Student: The target is an HTH arsR-type domain-containing protein from Kiloniella, possibly just one domain of it: MSNIFKTLGDEGRLRLCLCCFQNPCSVSELSEATGQSQSLTSHNLRHLRDARILVSKKVGRQVHYELADDHIRHVIADMAHHVLEVHD

The starting nanobody, numbered sequentially along its chain, is: QVQLVESGGGLVQAGGSLRLSCAASGYTDSIFAMGWFRQAPGKEREGVAAMFLFSGLTLYADSVKGRFTISRDKGKNTVYLQMDSLKPEDTATYYCAALSPYGPSLKFDQWGQGTQVTVSS

Computed backbone of the complex, before any changes:
Amino acid sequence: MSNIFKTLGDEGRLRLCLCCFQNPCSVSELSEATGQSQSLTSHNLRHLRDARILVSKKVGRQVHYELADDHIRHVIADMAHHVLEVHD
Amino acid sequence: QVQLVESGGGLVQAGGSLRLSCAASGYTDSIFAMGWFRQAPGKEREGVAAMFLFSGLTLYADSVKGRFTISRDKGKNTVYLQMDSLKPEDTATYYCAALSPYGPSLKFDQWGQGTQVTVSS
Repeated sequence: MSNIFKTLGDEGRLRLCLCCFQNPCSVSELSEATGQSQSLTSHNLRHLRDARILVSKKVGRQVHYELADDHIRHVIADMAHHVLEVHD
Repeated sequence: QVQLVESGGGLVQAGGSLRLSCAASGYTDSIFAMGWFRQAPGKEREGVAAMFLFSGLTLYADSVKGRFTISRDKGKNTVYLQMDSLKPEDTATYYCAALSPYGPSLKFDQWGQGTQVTVSS
């Protein structure tokens, strides 16, 4: 459990998760949406996949990423709601 | 820099509706999220609704869930807040906010001037 929170404790990785919230996304789409380089995006996506926060699938010649399950989705959504209500 | 301009505020009776608009201009290419916050006199500013523009994920404060709807124009950097079933406790100054592309935290750091919403009983 602590490894999941440690992995999510990076702004770049958290932004990638928020981008994948509804639909599977390619590395190129995620790089563009977050403003991270393709190499940094790929590195962060591997980190998230290894922590089982994201899963990957091959779609033609591309790899797409999505949130691993509804549990991960709920954790991220609940924390986003908390941050919205407890505005800093 | 991004400029945010709210419009659509006003006076409305309880149970009524208003639609707020927020137009973003300037360096808008990578706005990550837009949201609505409100502040009543003597109270802290609170989040009302937010949208992450790439994924379409929307968030609502519990106090407005089911009554307020955040939406956007396709292909534009304009977001809306549809406010239905308005209550006197919804009376506040409403601010549009954006999460900038370079913020080190997922924190809204670009703010509009605000628009007044007053709900009379």

Tutor: All structures and effects on binding here are computed, not measured.

Student: What does S100->N do in the nanobody's CDR3, where serine only grazes target R15?

Tutor: It is predicted to impair binding severely, so S100 stays. The model cannot place the variant reliably, and serine's faint contact doesn't explain why.

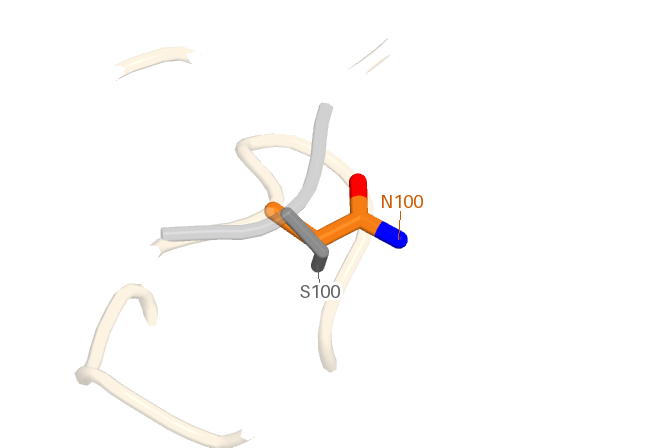
S100->N is laid onto the earlier pose, with no target residue near enough to draw; close-ups show old side chains in gray, new ones in orange and target residues in blue. In every panel, a dashed line is a polar contact in that particular model; a bond that most other predictions lack is treated as absent in the text.

Student: In CDR2, L57 rests against target F21. What about L57->F?

Tutor: Binding is predicted to improve, and this becomes the working design. Phenylalanine keeps the contact with target F21 and also reaches L18 and A77. The broader ring probably covers more of this hydrophobic patch.

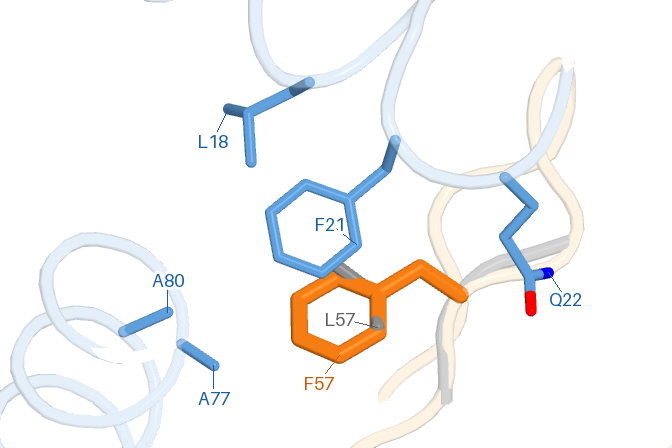
L57->F is shown with target L18, F21, Q22, A77 and A80.

Student: F54, also in CDR2, lies against target C19, C25 and A33. How does F54->V fare?

Tutor: It is predicted to impair binding greatly, and F54 stays. Valine still meets target C19 and A33 but loses C25, apparently being too short to span all three.

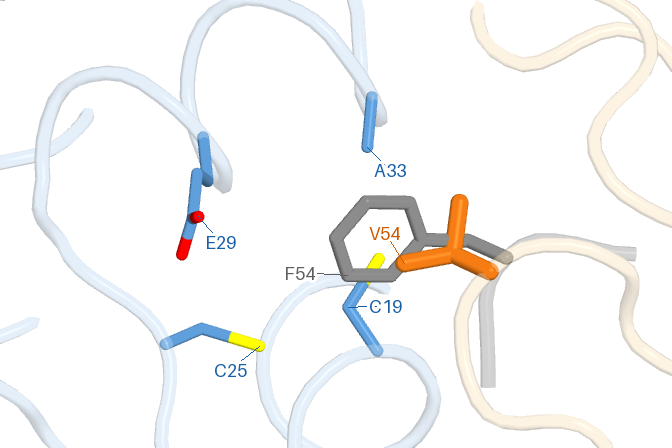
F54->V is shown with target C19, C25, E29 and A33.

Student: Take P104->L with L106->R in CDR3. P104 skims target E11, while L106 hydrogen-bonds to E11 through its backbone and nestles against L14, R15 and L18.

Tutor: The pair is predicted to impair binding badly and is dropped. No dependable complex emerges. A positive charge beside the target's leucines and R15 may be costly, but losing the proline's rigidity could matter too.

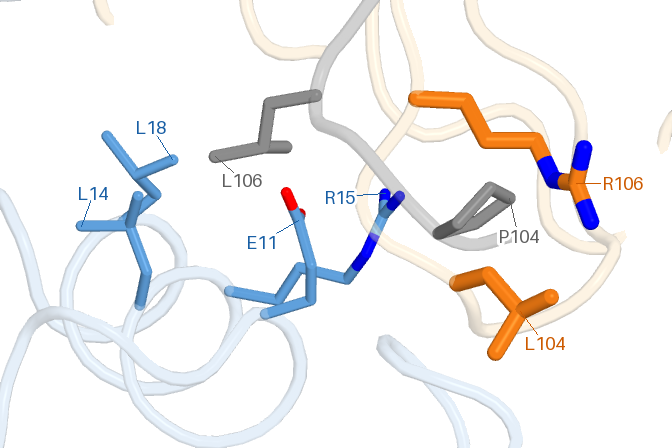
P104->L and L106->R are laid onto the earlier pose near target E11, L14, R15 and L18.

Student: And F32->W in CDR1? The phenylalanine sits against target R15, L18 and C19.

Tutor: A large impairment of binding is predicted, so F32 remains. The variant's placement is uncertain; perhaps tryptophan's double ring is too bulky against this helix.

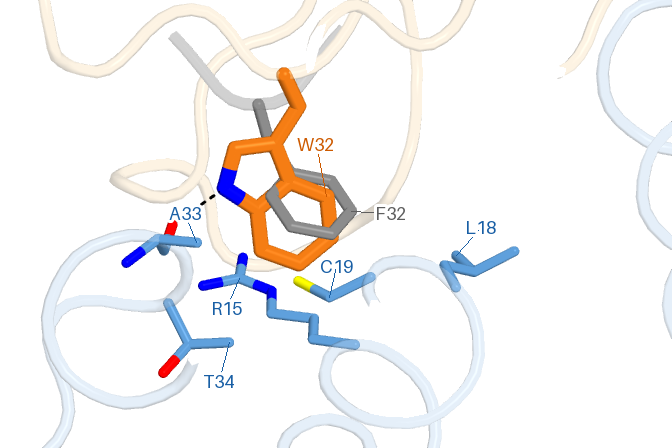
F32->W is shown with target R15, L18, C19, A33 and T34.

Student: Suppose we combine A50->F and F57->V in CDR2 with Y102->E and L106->Y in CDR3. A50 brushes target L84, Y102's backbone bonds to target R15, and F57 and L106 have the contacts we've discussed.

Tutor: Together they are predicted to impair binding sharply, and none is kept. The model finds no convincing arrangement. Giving up F57's ring is a plausible contributor, but the blame can't be assigned to one substitution.

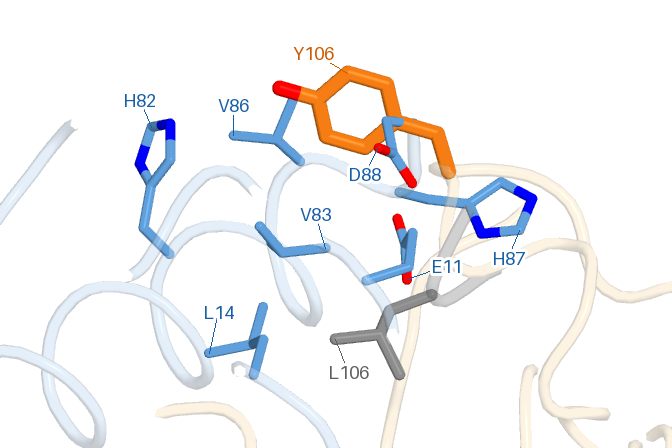
L106->Y is laid onto the earlier pose near target E11, L14, H82, V83, V86, H87 and D88.

Student: What about A50->M alone, given alanine's light touch on target L84?

Tutor: Predicted binding is essentially unchanged, so the working design keeps alanine. Methionine does settle against target L84, but that extra hydrophobic contact seems to add little.

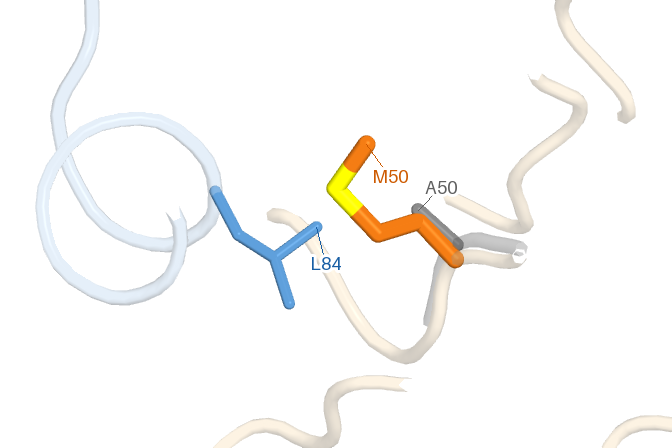
A50->M is shown with target L84.

Student: In CDR3, consider S100->M with P101->I. Serine grazes target R15, and proline's backbone hydrogen-bonds to it.

Tutor: This design is predicted to improve binding, and both substitutions carry forward. Both backbones now bond to target R15, and I101 leans on target T34. Added nonpolar contact and a better-seated loop may each help, though their shares can't be separated.

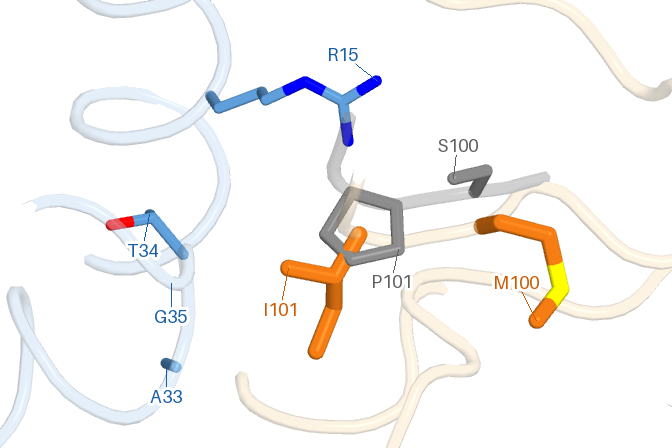
S100->M and P101->I are shown with target R15, A33, T34 and G35.

Student: CDR2's S55 hydrogen-bonds to the backbone of target L18, touches C19, and bonds to Q22 through its own backbone. What happens with S55->N?

Tutor: It is predicted to impair binding heavily, so serine stays. Asparagine bonds to the backbones of target L18 and C19 and touches Q22. However, the backbone bonds from binder positions 55 and 56 to Q22 disappear, as does F57's contact with L18. The larger side chain probably displaces the loop.

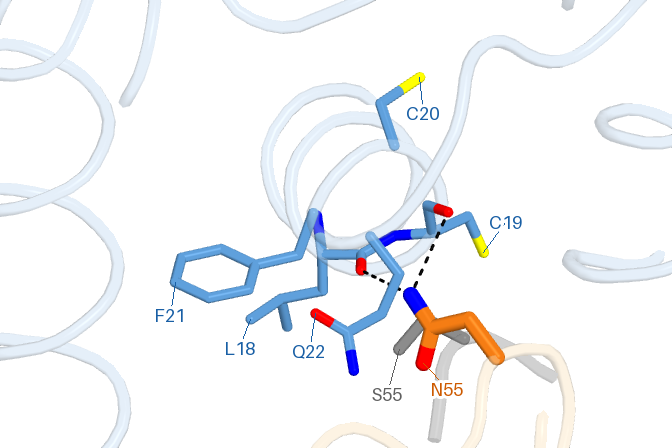
S55->N is shown with target L18, C19, C20, F21 and Q22.

Student: How about L106->N, replacing the leucine that bonds to target E11 and lies against L14, R15 and L18?

Tutor: That is predicted to impair binding and is set aside. Asparagine only skims target E11, L14 and R15, and binder S105 loses its backbone bond to R15. A short polar group seems a poor match for this largely nonpolar spot.

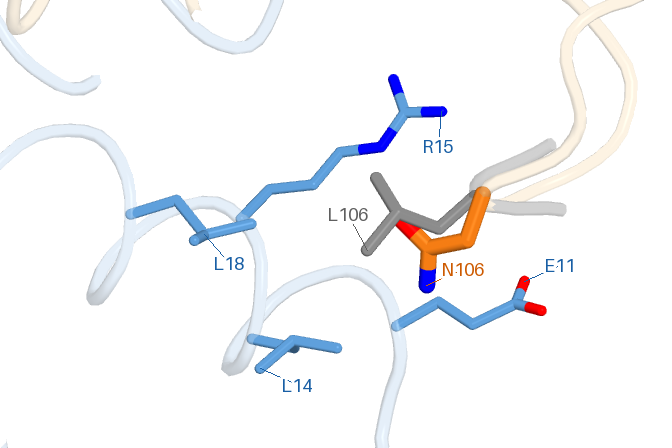
L106->N is shown with target E11, L14, R15 and L18.

Student: What does F54->L do, where the ring spans target C19, C25 and A33?

Tutor: Binding is predicted to be strongly impaired, and F54 is retained. Like valine, leucine keeps target C19 and A33 but misses C25. Hydrophobicity alone appears insufficient without the ring's reach.

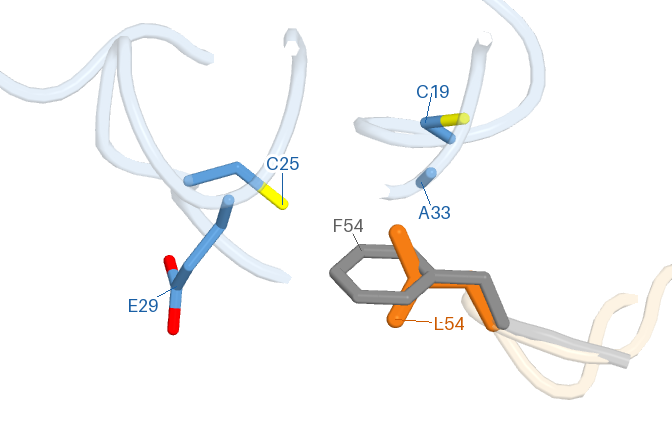
F54->L is shown with target C19, C25, E29 and A33.

Student: Now take F52->S, G56->T and F57->W in CDR2, plus S105->Y in CDR3. F52 touches target L18, and F57 covers L18, F21 and A77. The backbones of G56 and S105 bond to target Q22 and R15, respectively.

Tutor: The set is predicted to impair binding drastically, and we keep none of it. The complex can't be modelled with confidence. Lost hydrophobic contact or crowding in CDR2 might be responsible, but no substitution is isolated.

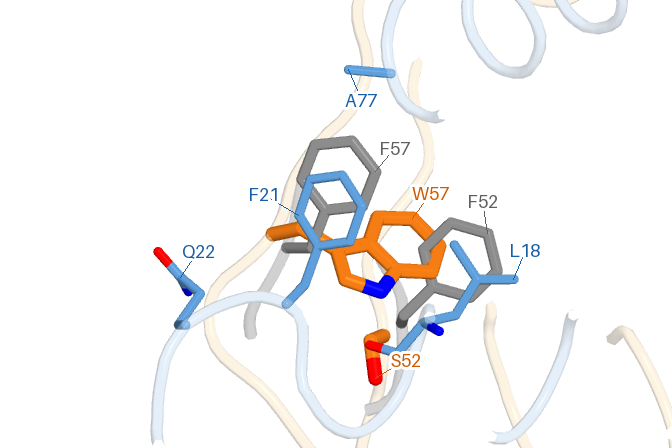
F52->S and F57->W are laid onto the earlier pose near target L18, F21, Q22 and A77.

Student: L99 in CDR3 makes only glancing contact with target R15. What about L99->F?

Tutor: It is predicted to impair binding, so it isn't adopted. The ring lies against target R15, but binder S105 and L106 lose their backbone bonds to R15 and E11. The added bulk may shift the loop, costing more than it gains.

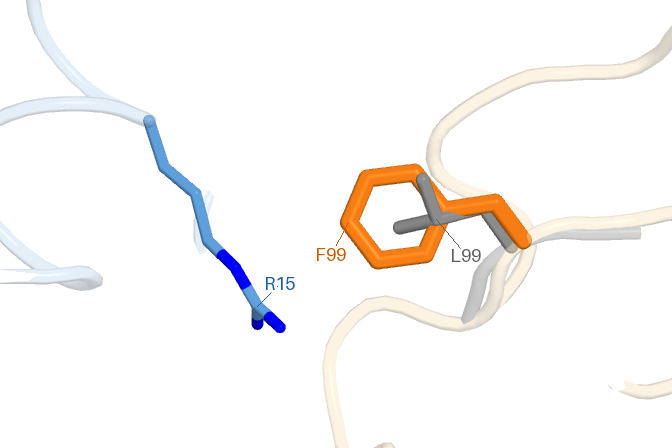
L99->F is shown with target R15.

Student: And L99->F together with Y102->E? In the working design, L99 grazes target R15 and Y102 grazes target G35.

Tutor: Here the predicted impairment of binding is large, and both are discarded. No trustworthy placement is found. Since L99->F alone does less harm, glutamate seems to add to the damage, though tyrosine's slight contact doesn't show why.

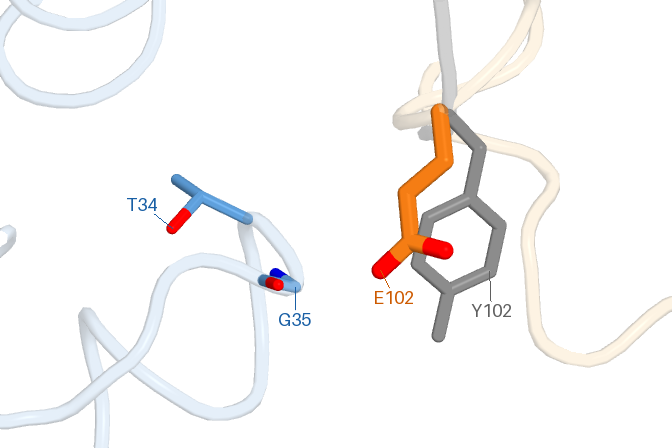
Y102->E is laid onto the earlier pose near target T34 and G35.

Student: Consider S55->N, G56->T, F57->Y and L59->N, all in CDR2. The first three hold the target around L18, F21 and Q22, and L59 rests on target A80 and H81.

Tutor: This combination is predicted to impair binding severely, leaving the working design as it is. Its position on the target is unresolved. S55->N is already very damaging alone, so we learn little about the others.

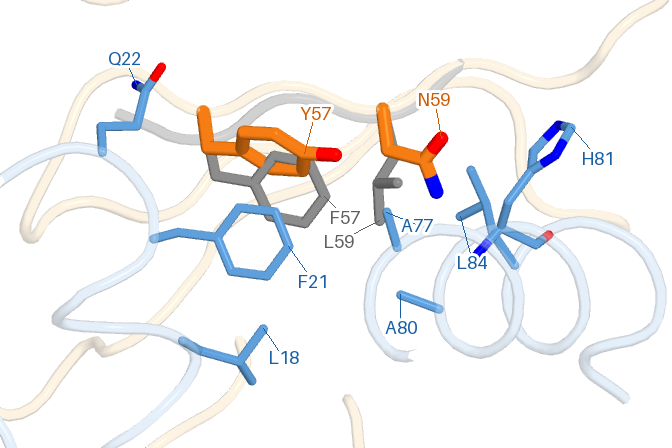
F57->Y and L59->N are laid onto the earlier pose near target L18, F21, Q22, A77, A80, H81 and L84.

Student: What about F52->I in CDR2 with L99->N, G103->S and S105->R in CDR3? F52 touches target L18, L99 and G103 brush target R15, and S105's backbone bonds to R15.

Tutor: These are predicted to improve binding, and all four are kept. I52 preserves the contact with target L18. N99 and the backbone of S103 gain hydrogen bonds to target R15, while R105 retains the backbone bond. Elsewhere, binder L59 gains target V86, but S55 and G56 lose their bonds to Q22. Richer hydrogen bonding around R15 may explain the gain, though no single substitution can take credit.

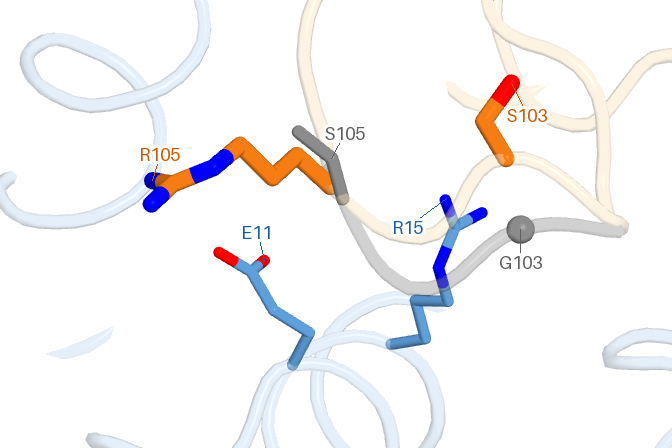
G103->S and S105->R are shown with target E11 and R15.

Student: Which design comes out best overall?

Tutor: That one, which is predicted to bind far better than the start, with a confidently modelled interface. It carries F52->I, L57->F, L99->N, S100->M, P101->I, G103->S and S105->R: QVQLVESGGGLVQAGGSLRLSCAASGYTDSIFAMGWFRQAPGKEREGVAAMILFSGFTLYADSVKGRFTISRDKGKNTVYLQMDSLKPEDTATYYCAANMIYSPRLKFDQWGQGTQVTVSS

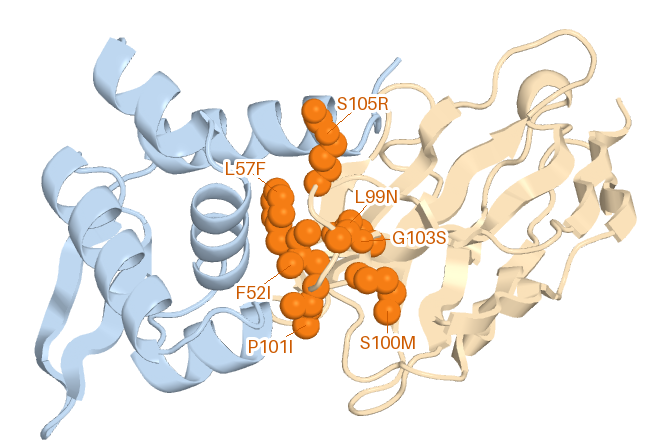
The whole final complex shows the target in pale blue, the binder in pale orange and side chains that differ from the start as orange spheres.

Student: So what does this target want from a binder?

Tutor: The predictions favor hydrophobic side chains of the right size: binder F32 against target R15, L18 and C19, F54 reaching C25, and F57 across L18, F21 and A77. Leucine suits binder position 106, ending up against target L14, V83 and L84, and a small serine suits position 55, bonding to L18's backbone. The best design also surrounds target R15 with hydrogen bonds, mostly from the CDR3 backbone, and sets I101 against T34.

The predictions argue against smaller aliphatic residues at binder position 54, tryptophan at 32, phenylalanine at 99, and asparagine at 55, 100 or 106. They favor a new contact chiefly when the surrounding interactions largely survive it.